# Nanobody mutations at the surface of a bacterial cupin domain protein

A methionine, set in a loop just after two consecutive glycines, is the most distinctive residue of this site on a bacterial cupin domain-containing protein. The binder is a nanobody (VHH), and numbering runs sequentially along each chain. All structures and outcomes here are predicted rather than measured, and real binding may differ.

Target sequence: MKMTTTVKNAALDGSDFAPGLREYFEYRDTGVKEATGGMYAAHVIRAVAGKEVEPLWHTHTVGFQLFFVLQGWVEFEYEDIGVVRLEKGGSAFQPPNVRHRELRHSDDLEVLEIVSPAAFATSIVEEK

Starting nanobody: EVQLVESGGGLVQAGGSLRLSCVASGITLIGKAMAWYRQPPGNERDWVATIYDDYAKYADSVKGRFTVSRDNAKNTLYLQMNSLEPEDTATYYCWDALDEIWGQGTLVTVSS

The two are predicted to dock like this:
Amino acid sequence: MKMTTTVKNAALDGSDFAPGLREYFEYRDTGVKEATGGMYAAHVIRAVAGKEVEPLWHTHTVGFQLFFVLQGWVEFEYEDIGVVRLEKGGSAFQPPNVRHRELRHSDDLEVLEIVSPAAFATSIVEEK
Amino acid sequence: EVQLVESGGGLVQAGGSLRLSCVASGITLIGKAMAWYRQPPGNERDWVATIYDDYAKYADSVKGRFTVSRDNAKNTLYLQMNSLEPEDTATYYCWDALDEIWGQGTLVTVSS
């Protein structure tokens, strides 16, 4: 039951993206969840062009969560630091249960998301 | 068919200890990251600890006081909680991260 080296290349036509929880994003699996038995997950998330974000405040029950922008840009609002804009090469570490929301993103947004453990609950909350 | 059942919760005075158990049925714990979460009254679930094989990680708030472990022969996950504080009062859940399965929870109440 050891973790094993896992290698996955992206499909050039984007056929390896699948719908996720939100209609404005699609997800590409990297195999990390299965390779680590659920200790970690890593996904490439891309925007579905023409779909708008619903900017609801929420929290996540993560131990660790990192976003890294691969393409385009995204704007988040965090209760503790306010509005931030991440562009290509930008990153955000989100601690457990931080209150935040996504305000907007570019149509061409792609981000890498790394979390631990591999899945978590999301709760919609009110500001303040 | 597949279940995670927590037990061992109860009322304990501050400074005391409890050991929680999570028994799995219908699945094996082998090859899986297993986690403990807790939900304080009126709050969201908070991550407590994760174990994969013999590698474990802990939230800062419990580090040094709590120990996660498992017994593969009994298909059981454990959480040893020492030096309990009133802030540790919560319903404790086990979580199979790979299969995304929650247990039903066990209540721990720590009185001053």

At the start, that methionine, target Met39, is surrounded by binder Ala33 in CDR1 and Thr50, Tyr52, Tyr55 and Lys57 in CDR2. CDR3 reaches target Lys33, in a helix, and Ala119, in a loop, while the framework meets target Thr61, Gly63, Asn97 and Pro117. Each trial mutates the best design so far, called the template, and is compared with it.

## 1. Ala33Gly

With Ala33Gly in CDR1, computed binding goes down sharply. Binder Ala33 makes a backbone hydrogen bond with target Gly37 and rests against Gly38 and Met39, whereas the mutant cannot be placed reliably. Glycine lacks the methyl group and loosens the backbone, which may undermine both kinds of contact.

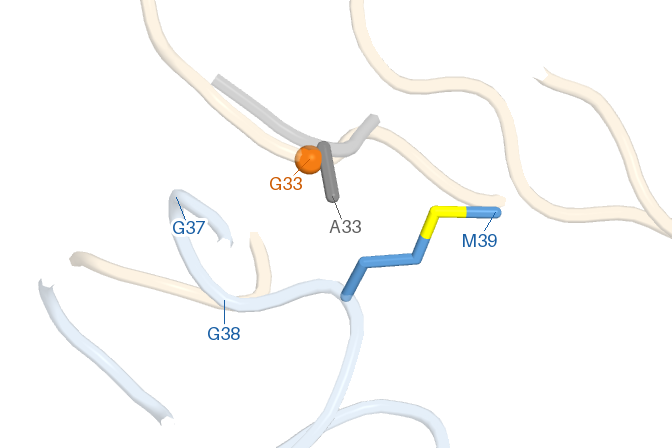
Ala33Gly beside target Gly37, Gly38 and Met39, with the old side chain gray, the new one orange and target residues blue. Dashes in these pictures mark polar contacts in a single prediction; the discussion ignores those that don't recur across predictions.

## 2. Leu98Ser

Leu98Ser in CDR3 is computed to be strongly unfavorable. The leucine covers target Lys33, Gly37 and Gly38, and its backbone hydrogen bonds to Lys33. With serine, no dependable complex emerges, suggesting that a small polar group cannot replace this nonpolar cover.

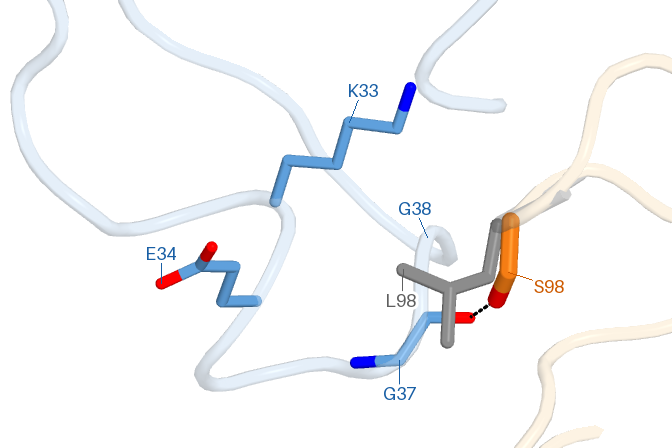
Leu98Ser with target Lys33, Glu34, Gly37 and Gly38.

## 3. Trp95Phe

Trp95Phe in CDR3 gives higher predicted affinity and enters the template. Either ring lies against target Ala119, while binder Tyr37 loses contact with target Pro117 and binder Ala97 with target Gly38. The smaller ring may fit more easily, but the contacts do not explain the gain.

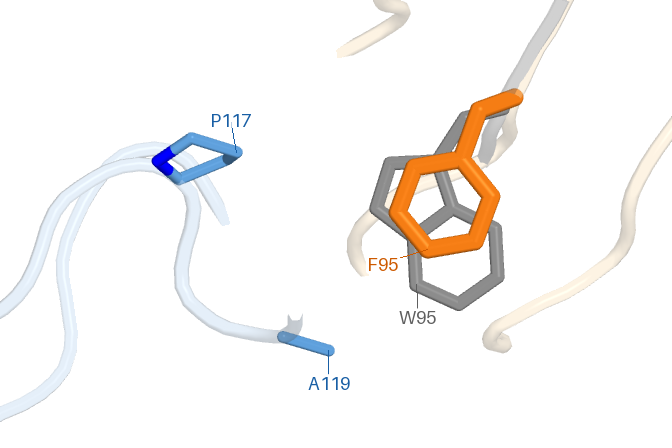
Trp95Phe near target Pro117 and Ala119.

## 4. Tyr55Asn + Leu98Val

Under Tyr55Asn + Leu98Val, in CDR2 and CDR3, the modelled interface deteriorates. The tyrosine contacts target Met39 and hydrogen bonds to Tyr40, but asparagine only grazes Met3 and Met39. Valine scarcely reaches the patch that leucine covers. Binder Trp47 also leaves target Pro117, and binder Glu100 loses its salt bridge to target Lys33. Either shortened side chain could be responsible.

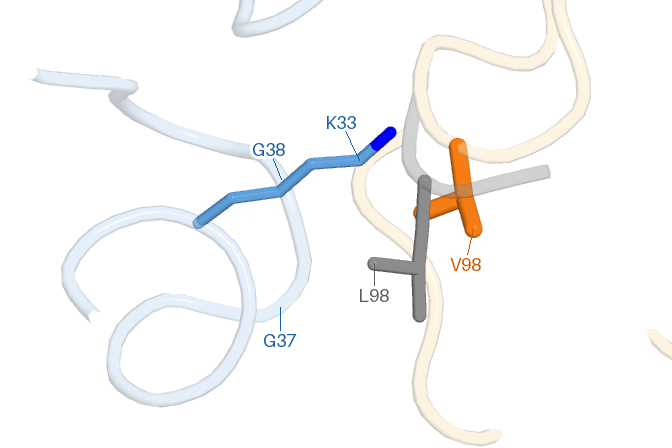
Leu98Val with target Lys33, Gly37 and Gly38.

## 5. Asp53Thr

Predicted affinity is much lower with Asp53Thr in CDR2. The aspartate only brushes target Lys2, yet the mutant has no trustworthy placement on the target. So faint a contact does not account for the loss.

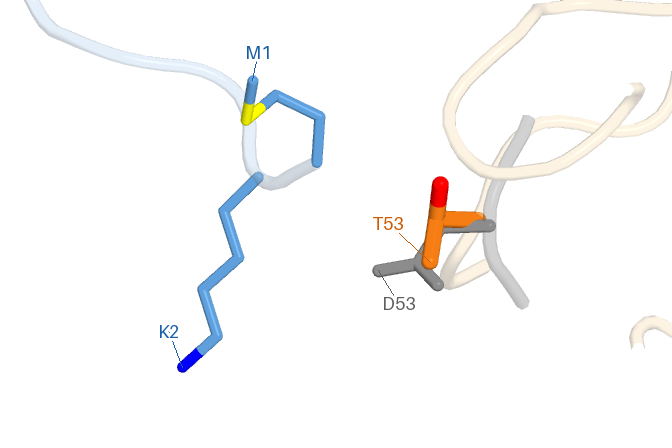
Asp53Thr, laid onto the earlier design's pose, near target Met1 and Lys2.

## 6. Leu98Phe

With Leu98Phe, the modelled interface improves, and the mutation is carried forward. Phenylalanine keeps the backbone hydrogen bond and the contacts with target Lys33, Gly37 and Gly38, and it adds Glu34. Binder Tyr55 also gains contact with target Met3. A broad ring probably covers the helix end and the glycines, which have no protruding side chains, more fully than leucine does.

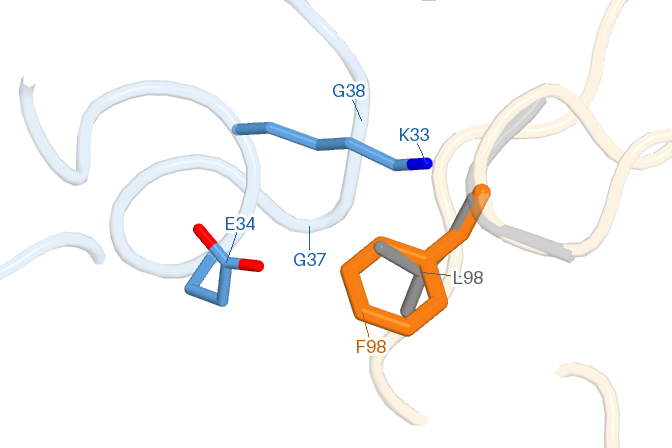
Leu98Phe against target Lys33, Glu34, Gly37 and Gly38.

## 7. Gly31Gln + Lys32Arg

Computed binding goes up with Gly31Gln + Lys32Arg in CDR1, and both join the template. The glycine lightly touches target Met1 and Gly37, while glutamine has no persistent partner. Arginine, like lysine, only skims target Gly37. A backbone hydrogen bond appears between binder Ala97 and target Ala119, so the benefit may be indirect, and this trial cannot assign it to either mutation.

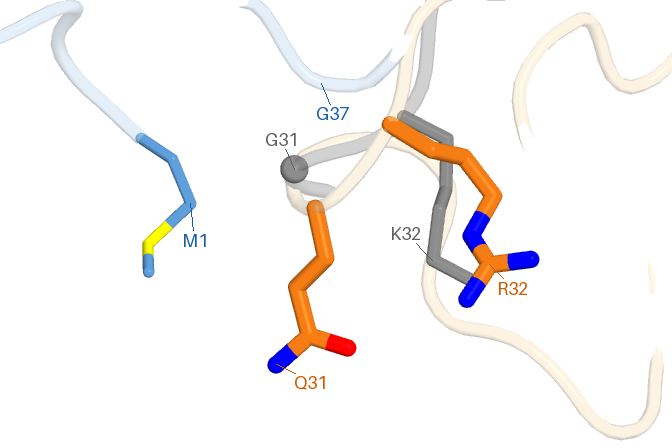
Gly31Gln + Lys32Arg near target Met1 and Gly37.

## 8. Asp53Glu + Phe98Leu

Asp53Glu + Phe98Leu is computed to be highly unfavorable. At binder position 53, the longer acid trades contact with target Lys2 for Met1. At position 98, leucine keeps the backbone hydrogen bond but touches target Gly38 instead of Glu34. Trial 6 suggests that losing the ring contributes, though the glutamate's share is unknown.

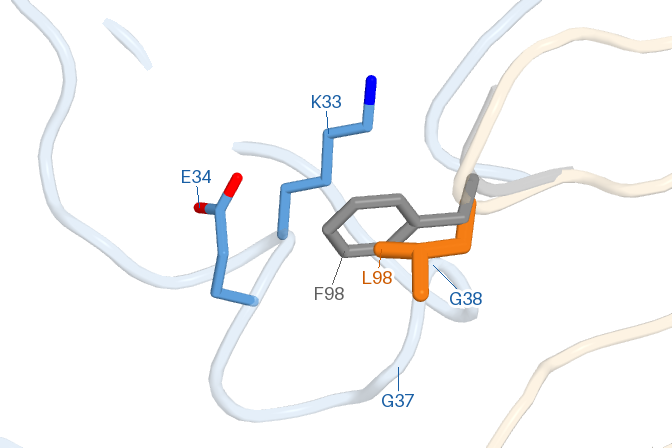
Phe98Leu with target Lys33, Glu34, Gly37 and Gly38.

## 9. Arg32Lys + Phe95Trp

Arg32Lys + Phe95Trp restores two starting residues, and predicted affinity is far lower. Binder position 32 stays marginal to target Gly37, while tryptophan adds a hydrogen bond to the target Ala119 backbone and binder Ala97 loses its own. Binder Tyr55 regains its hydrogen bond to target Tyr40, and binder Glu100 its salt bridge to target Lys33. The Ala97 backbone pairing may matter more than these polar gains, but the two mutations are not separated here.

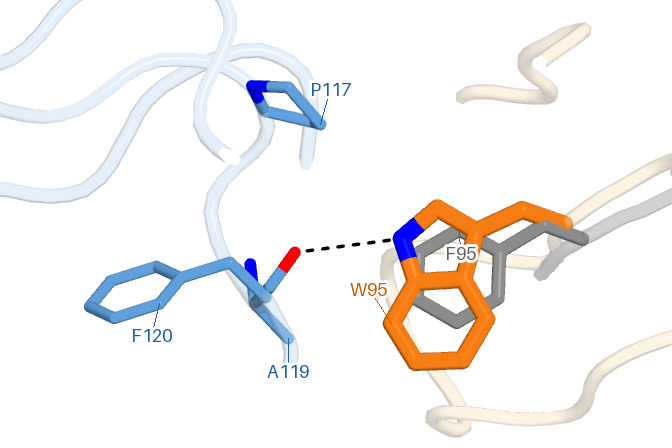
Phe95Trp near target Pro117, Ala119 and Phe120.

## 10. Gln31Gly

Gln31Gly leaves computed binding essentially unchanged, and the template keeps glutamine. Glycine brushes target Met1 and Gly37, where glutamine makes no lasting contact. This points to binder Arg32 as the likelier source of the gain in trial 7.

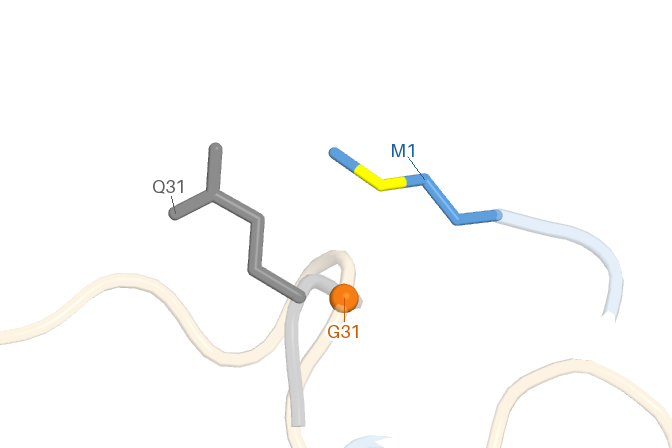
Gln31Gly near target Met1.

## 11. Tyr55Gly

The modelled interface deteriorates severely with Tyr55Gly in CDR2. The ring lies across target Met3 and Met39, and without it the nanobody finds no reliable position. Aromatic faces pair well with the sulfur and methyl groups of methionine, so lost packing is a plausible cause, as is added loop flexibility.

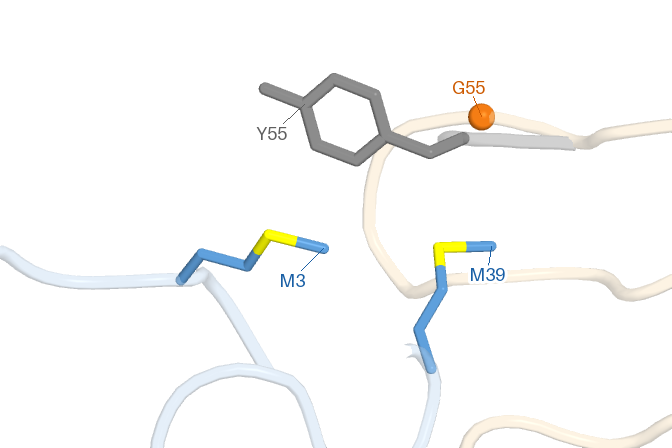
Tyr55Gly, laid onto the earlier design's pose, with target Met3 and Met39.

## 12. Asp53Ile

Asp53Ile is computed to be favorable and becomes part of the template. Aspartate contacts target Lys2, whereas isoleucine contacts both Met1 and Lys2. Binder Tyr37 regains target Pro117, and binder Glu100 leaves target Ala119. Threonine is also branched and uncharged but fares poorly, so the gain probably reflects isoleucine's larger nonpolar surface rather than simple removal of the charge.

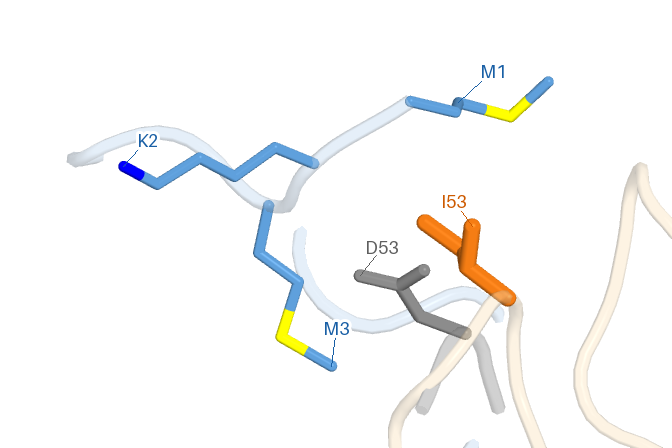
Asp53Ile beside target Met1, Lys2 and Met3.

## 13. Thr50Ile + Lys57Thr

Predicted affinity is about the same with Thr50Ile + Lys57Thr in CDR2, and neither is kept. Isoleucine retains the contact with target Met39 and adds Pro117, while the new threonine nearly loses lysine's contacts with target Met39 and Tyr40. The effects could cancel, or both could be small.

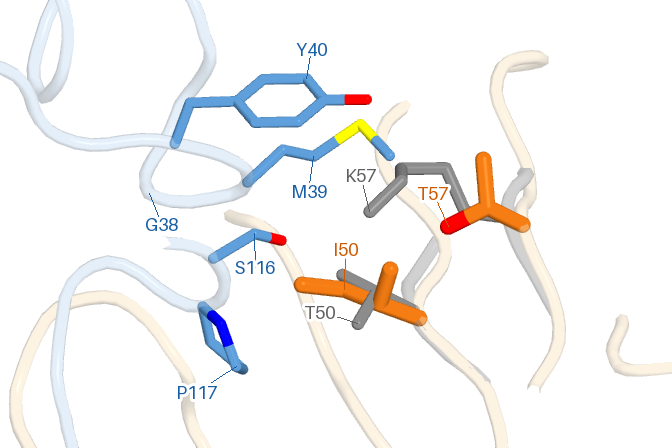
Thr50Ile + Lys57Thr among target Gly38, Met39, Tyr40, Ser116 and Pro117.

## 14. Lys57Thr

Lys57Thr alone is computed to be neutral, so the template stands. Contact with target Met39 and Tyr40 again becomes faint, suggesting that lysine's packing is dispensable. By comparison with trial 13, Thr50Ile also appears to change little.

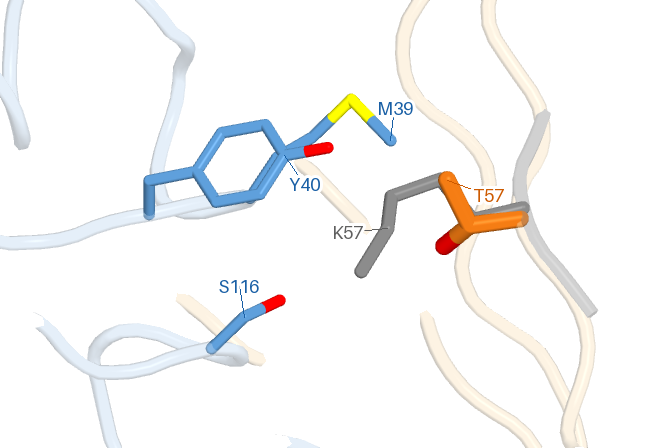
Lys57Thr near target Met39, Tyr40 and Ser116.

## 15. Ile30Ser

With Ile30Ser in CDR1, computed binding goes down steeply. Isoleucine rests on target Met1, and the serine variant yields no credible complex. The hydrophobic side chain may be needed for that contact, for the shape of CDR1, or for both.

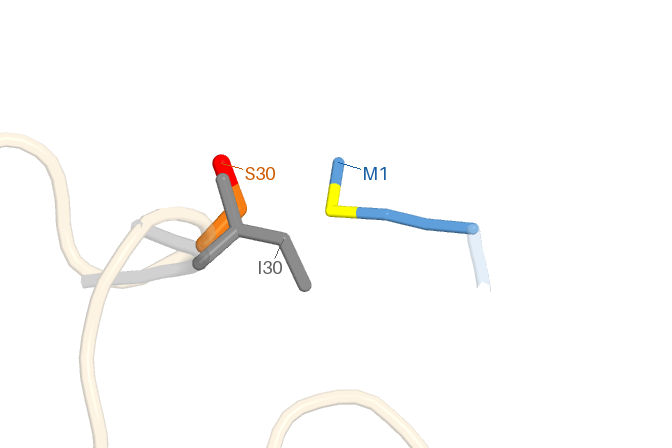
Ile30Ser, laid onto the earlier design's pose, beside target Met1.

## 16. Lys57Val

Lys57Val makes predicted affinity much lower. Valine holds neither of lysine's contacts with target Met39 and Tyr40, and the nanobody shifts. Binder Ala33 leaves target Met39, binder Tyr37 leaves target Pro117 and rearranges its hydrogen bond to Thr61, and binder Gln31 engages target Met1. Since the similarly sized threonine is tolerated, shortening alone is an unlikely cause, and the reason for the shift is unclear.

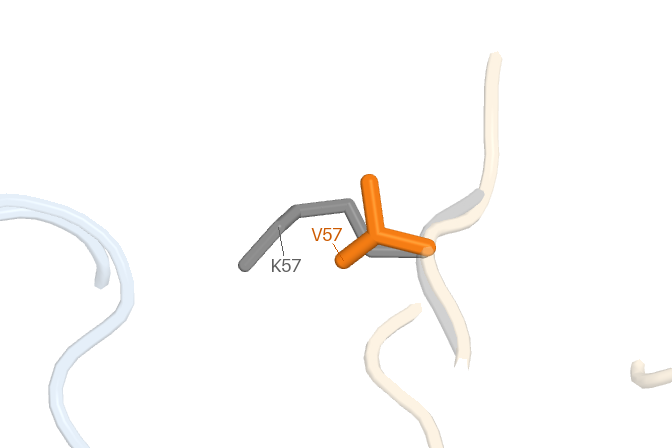
Lys57Val, with the old binder laid onto the new pose and no target residue close enough to draw.

## 17. Ala56Leu

The modelled interface holds steady with Ala56Leu in CDR2, which is not adopted. Alanine hardly reaches target Met39, and leucine has no consistent partner, although binder Glu100 regains target Ala119. The extra bulk seems to lie outside the interface.

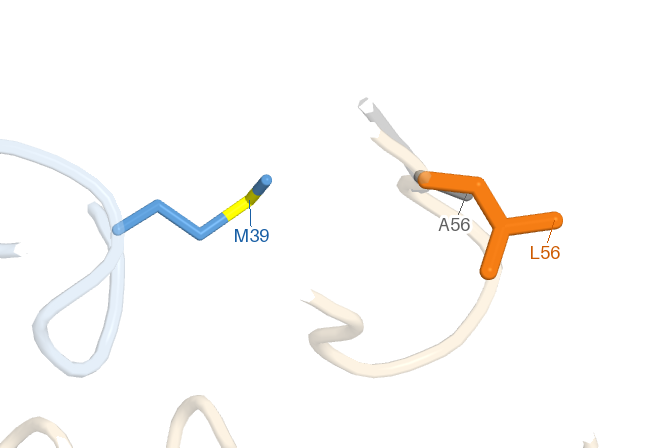
Ala56Leu near target Met39.

## 18. Tyr52Trp

Computed binding stays level with Tyr52Trp in CDR2, and the template retains tyrosine. Both rings contact target Met3, Thr36, Gly37 and Met39, and tryptophan adds Ala35. Binder Tyr55 gains contact with target Lys2 and a hydrogen bond to the Met3 backbone, while binder Tyr37 loses target Pro117. Tyrosine apparently covers this patch well enough.

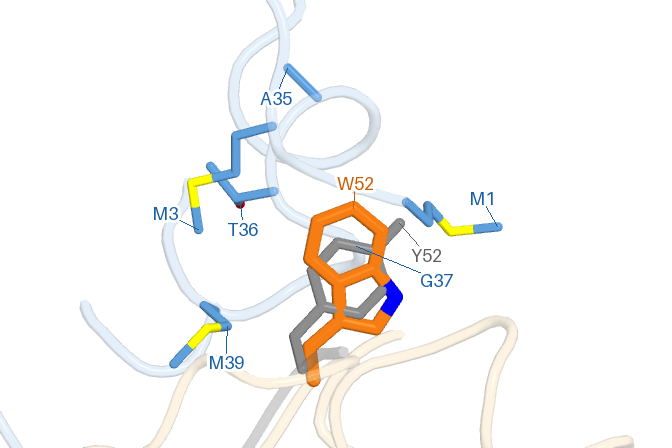
Tyr52Trp with target Met1, Met3, Ala35, Thr36, Gly37 and Met39.

## 19. Thr50Tyr

Thr50Tyr is computed to be very unfavorable. Threonine sits against target Met39, and the tyrosine variant cannot be positioned with confidence. Given that isoleucine is tolerated in trial 13, the space between target Met39 and Pro117 is probably too tight for a ring.

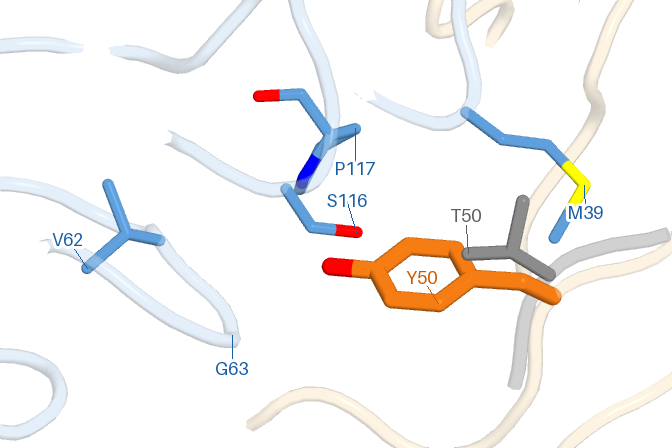
Thr50Tyr among target Met39, Val62, Gly63, Ser116 and Pro117.

## The resulting design

The best design is the template from trial 12, carrying Gly31Gln + Lys32Arg + Asp53Ile + Trp95Phe + Leu98Phe. Its predicted affinity is far higher than that of the starting nanobody, and its interface is modelled with confidence.

Final nanobody: EVQLVESGGGLVQAGGSLRLSCVASGITLIQRAMAWYRQPPGNERDWVATIYIDYAKYADSVKGRFTVSRDNAKNTLYLQMNSLEPEDTATYYCFDAFDEIWGQGTLVTVSS

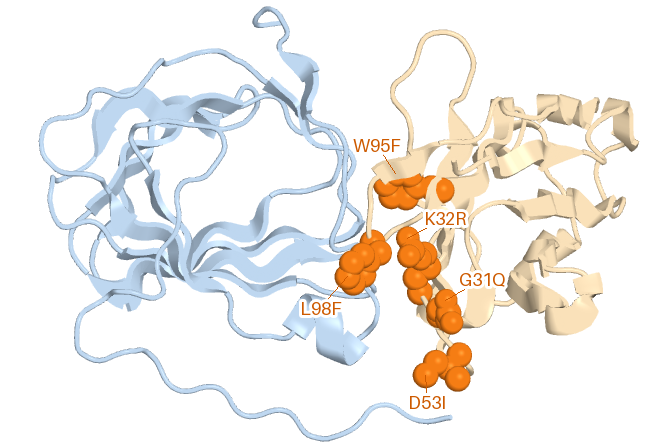
The whole final complex, with the target pale blue, the binder pale orange and side chains that differ from the start as orange spheres.

## What this target wants from a binder

The predictions favor nonpolar cover over the target's methionines. Aromatic residues at binder positions 52 and 55 span target Met3 and Met39, and isoleucines at binder positions 30 and 53 meet target Met1. In CDR3, they favor phenylalanine at 98, against the helix end, and at 95, against target Ala119. Arginine appears preferable at binder position 32, probably indirectly.

Backbone hydrogen bonds link binder Ala33, Ala97 and Phe98 to target Gly37, Ala119 and Lys33, respectively. The framework adds contacts that no trial tests directly: binder Tyr37 and Trp47 lie on target Pro117, binder Arg45 and Asp46 hydrogen bond to target Asn97, and binder Glu44 forms a salt bridge with target Arg99.

On the binder, the predictions argue against glycine at 33 or 55, serine at 30 or 98, threonine at 53, tyrosine at 50 and valine at 57. Positions 31 and 56 tolerate the alternatives tried. Overall, they favor well-fitted hydrophobic side chains and intact backbone pairing over additional side-chain hydrogen bonds or salt bridges.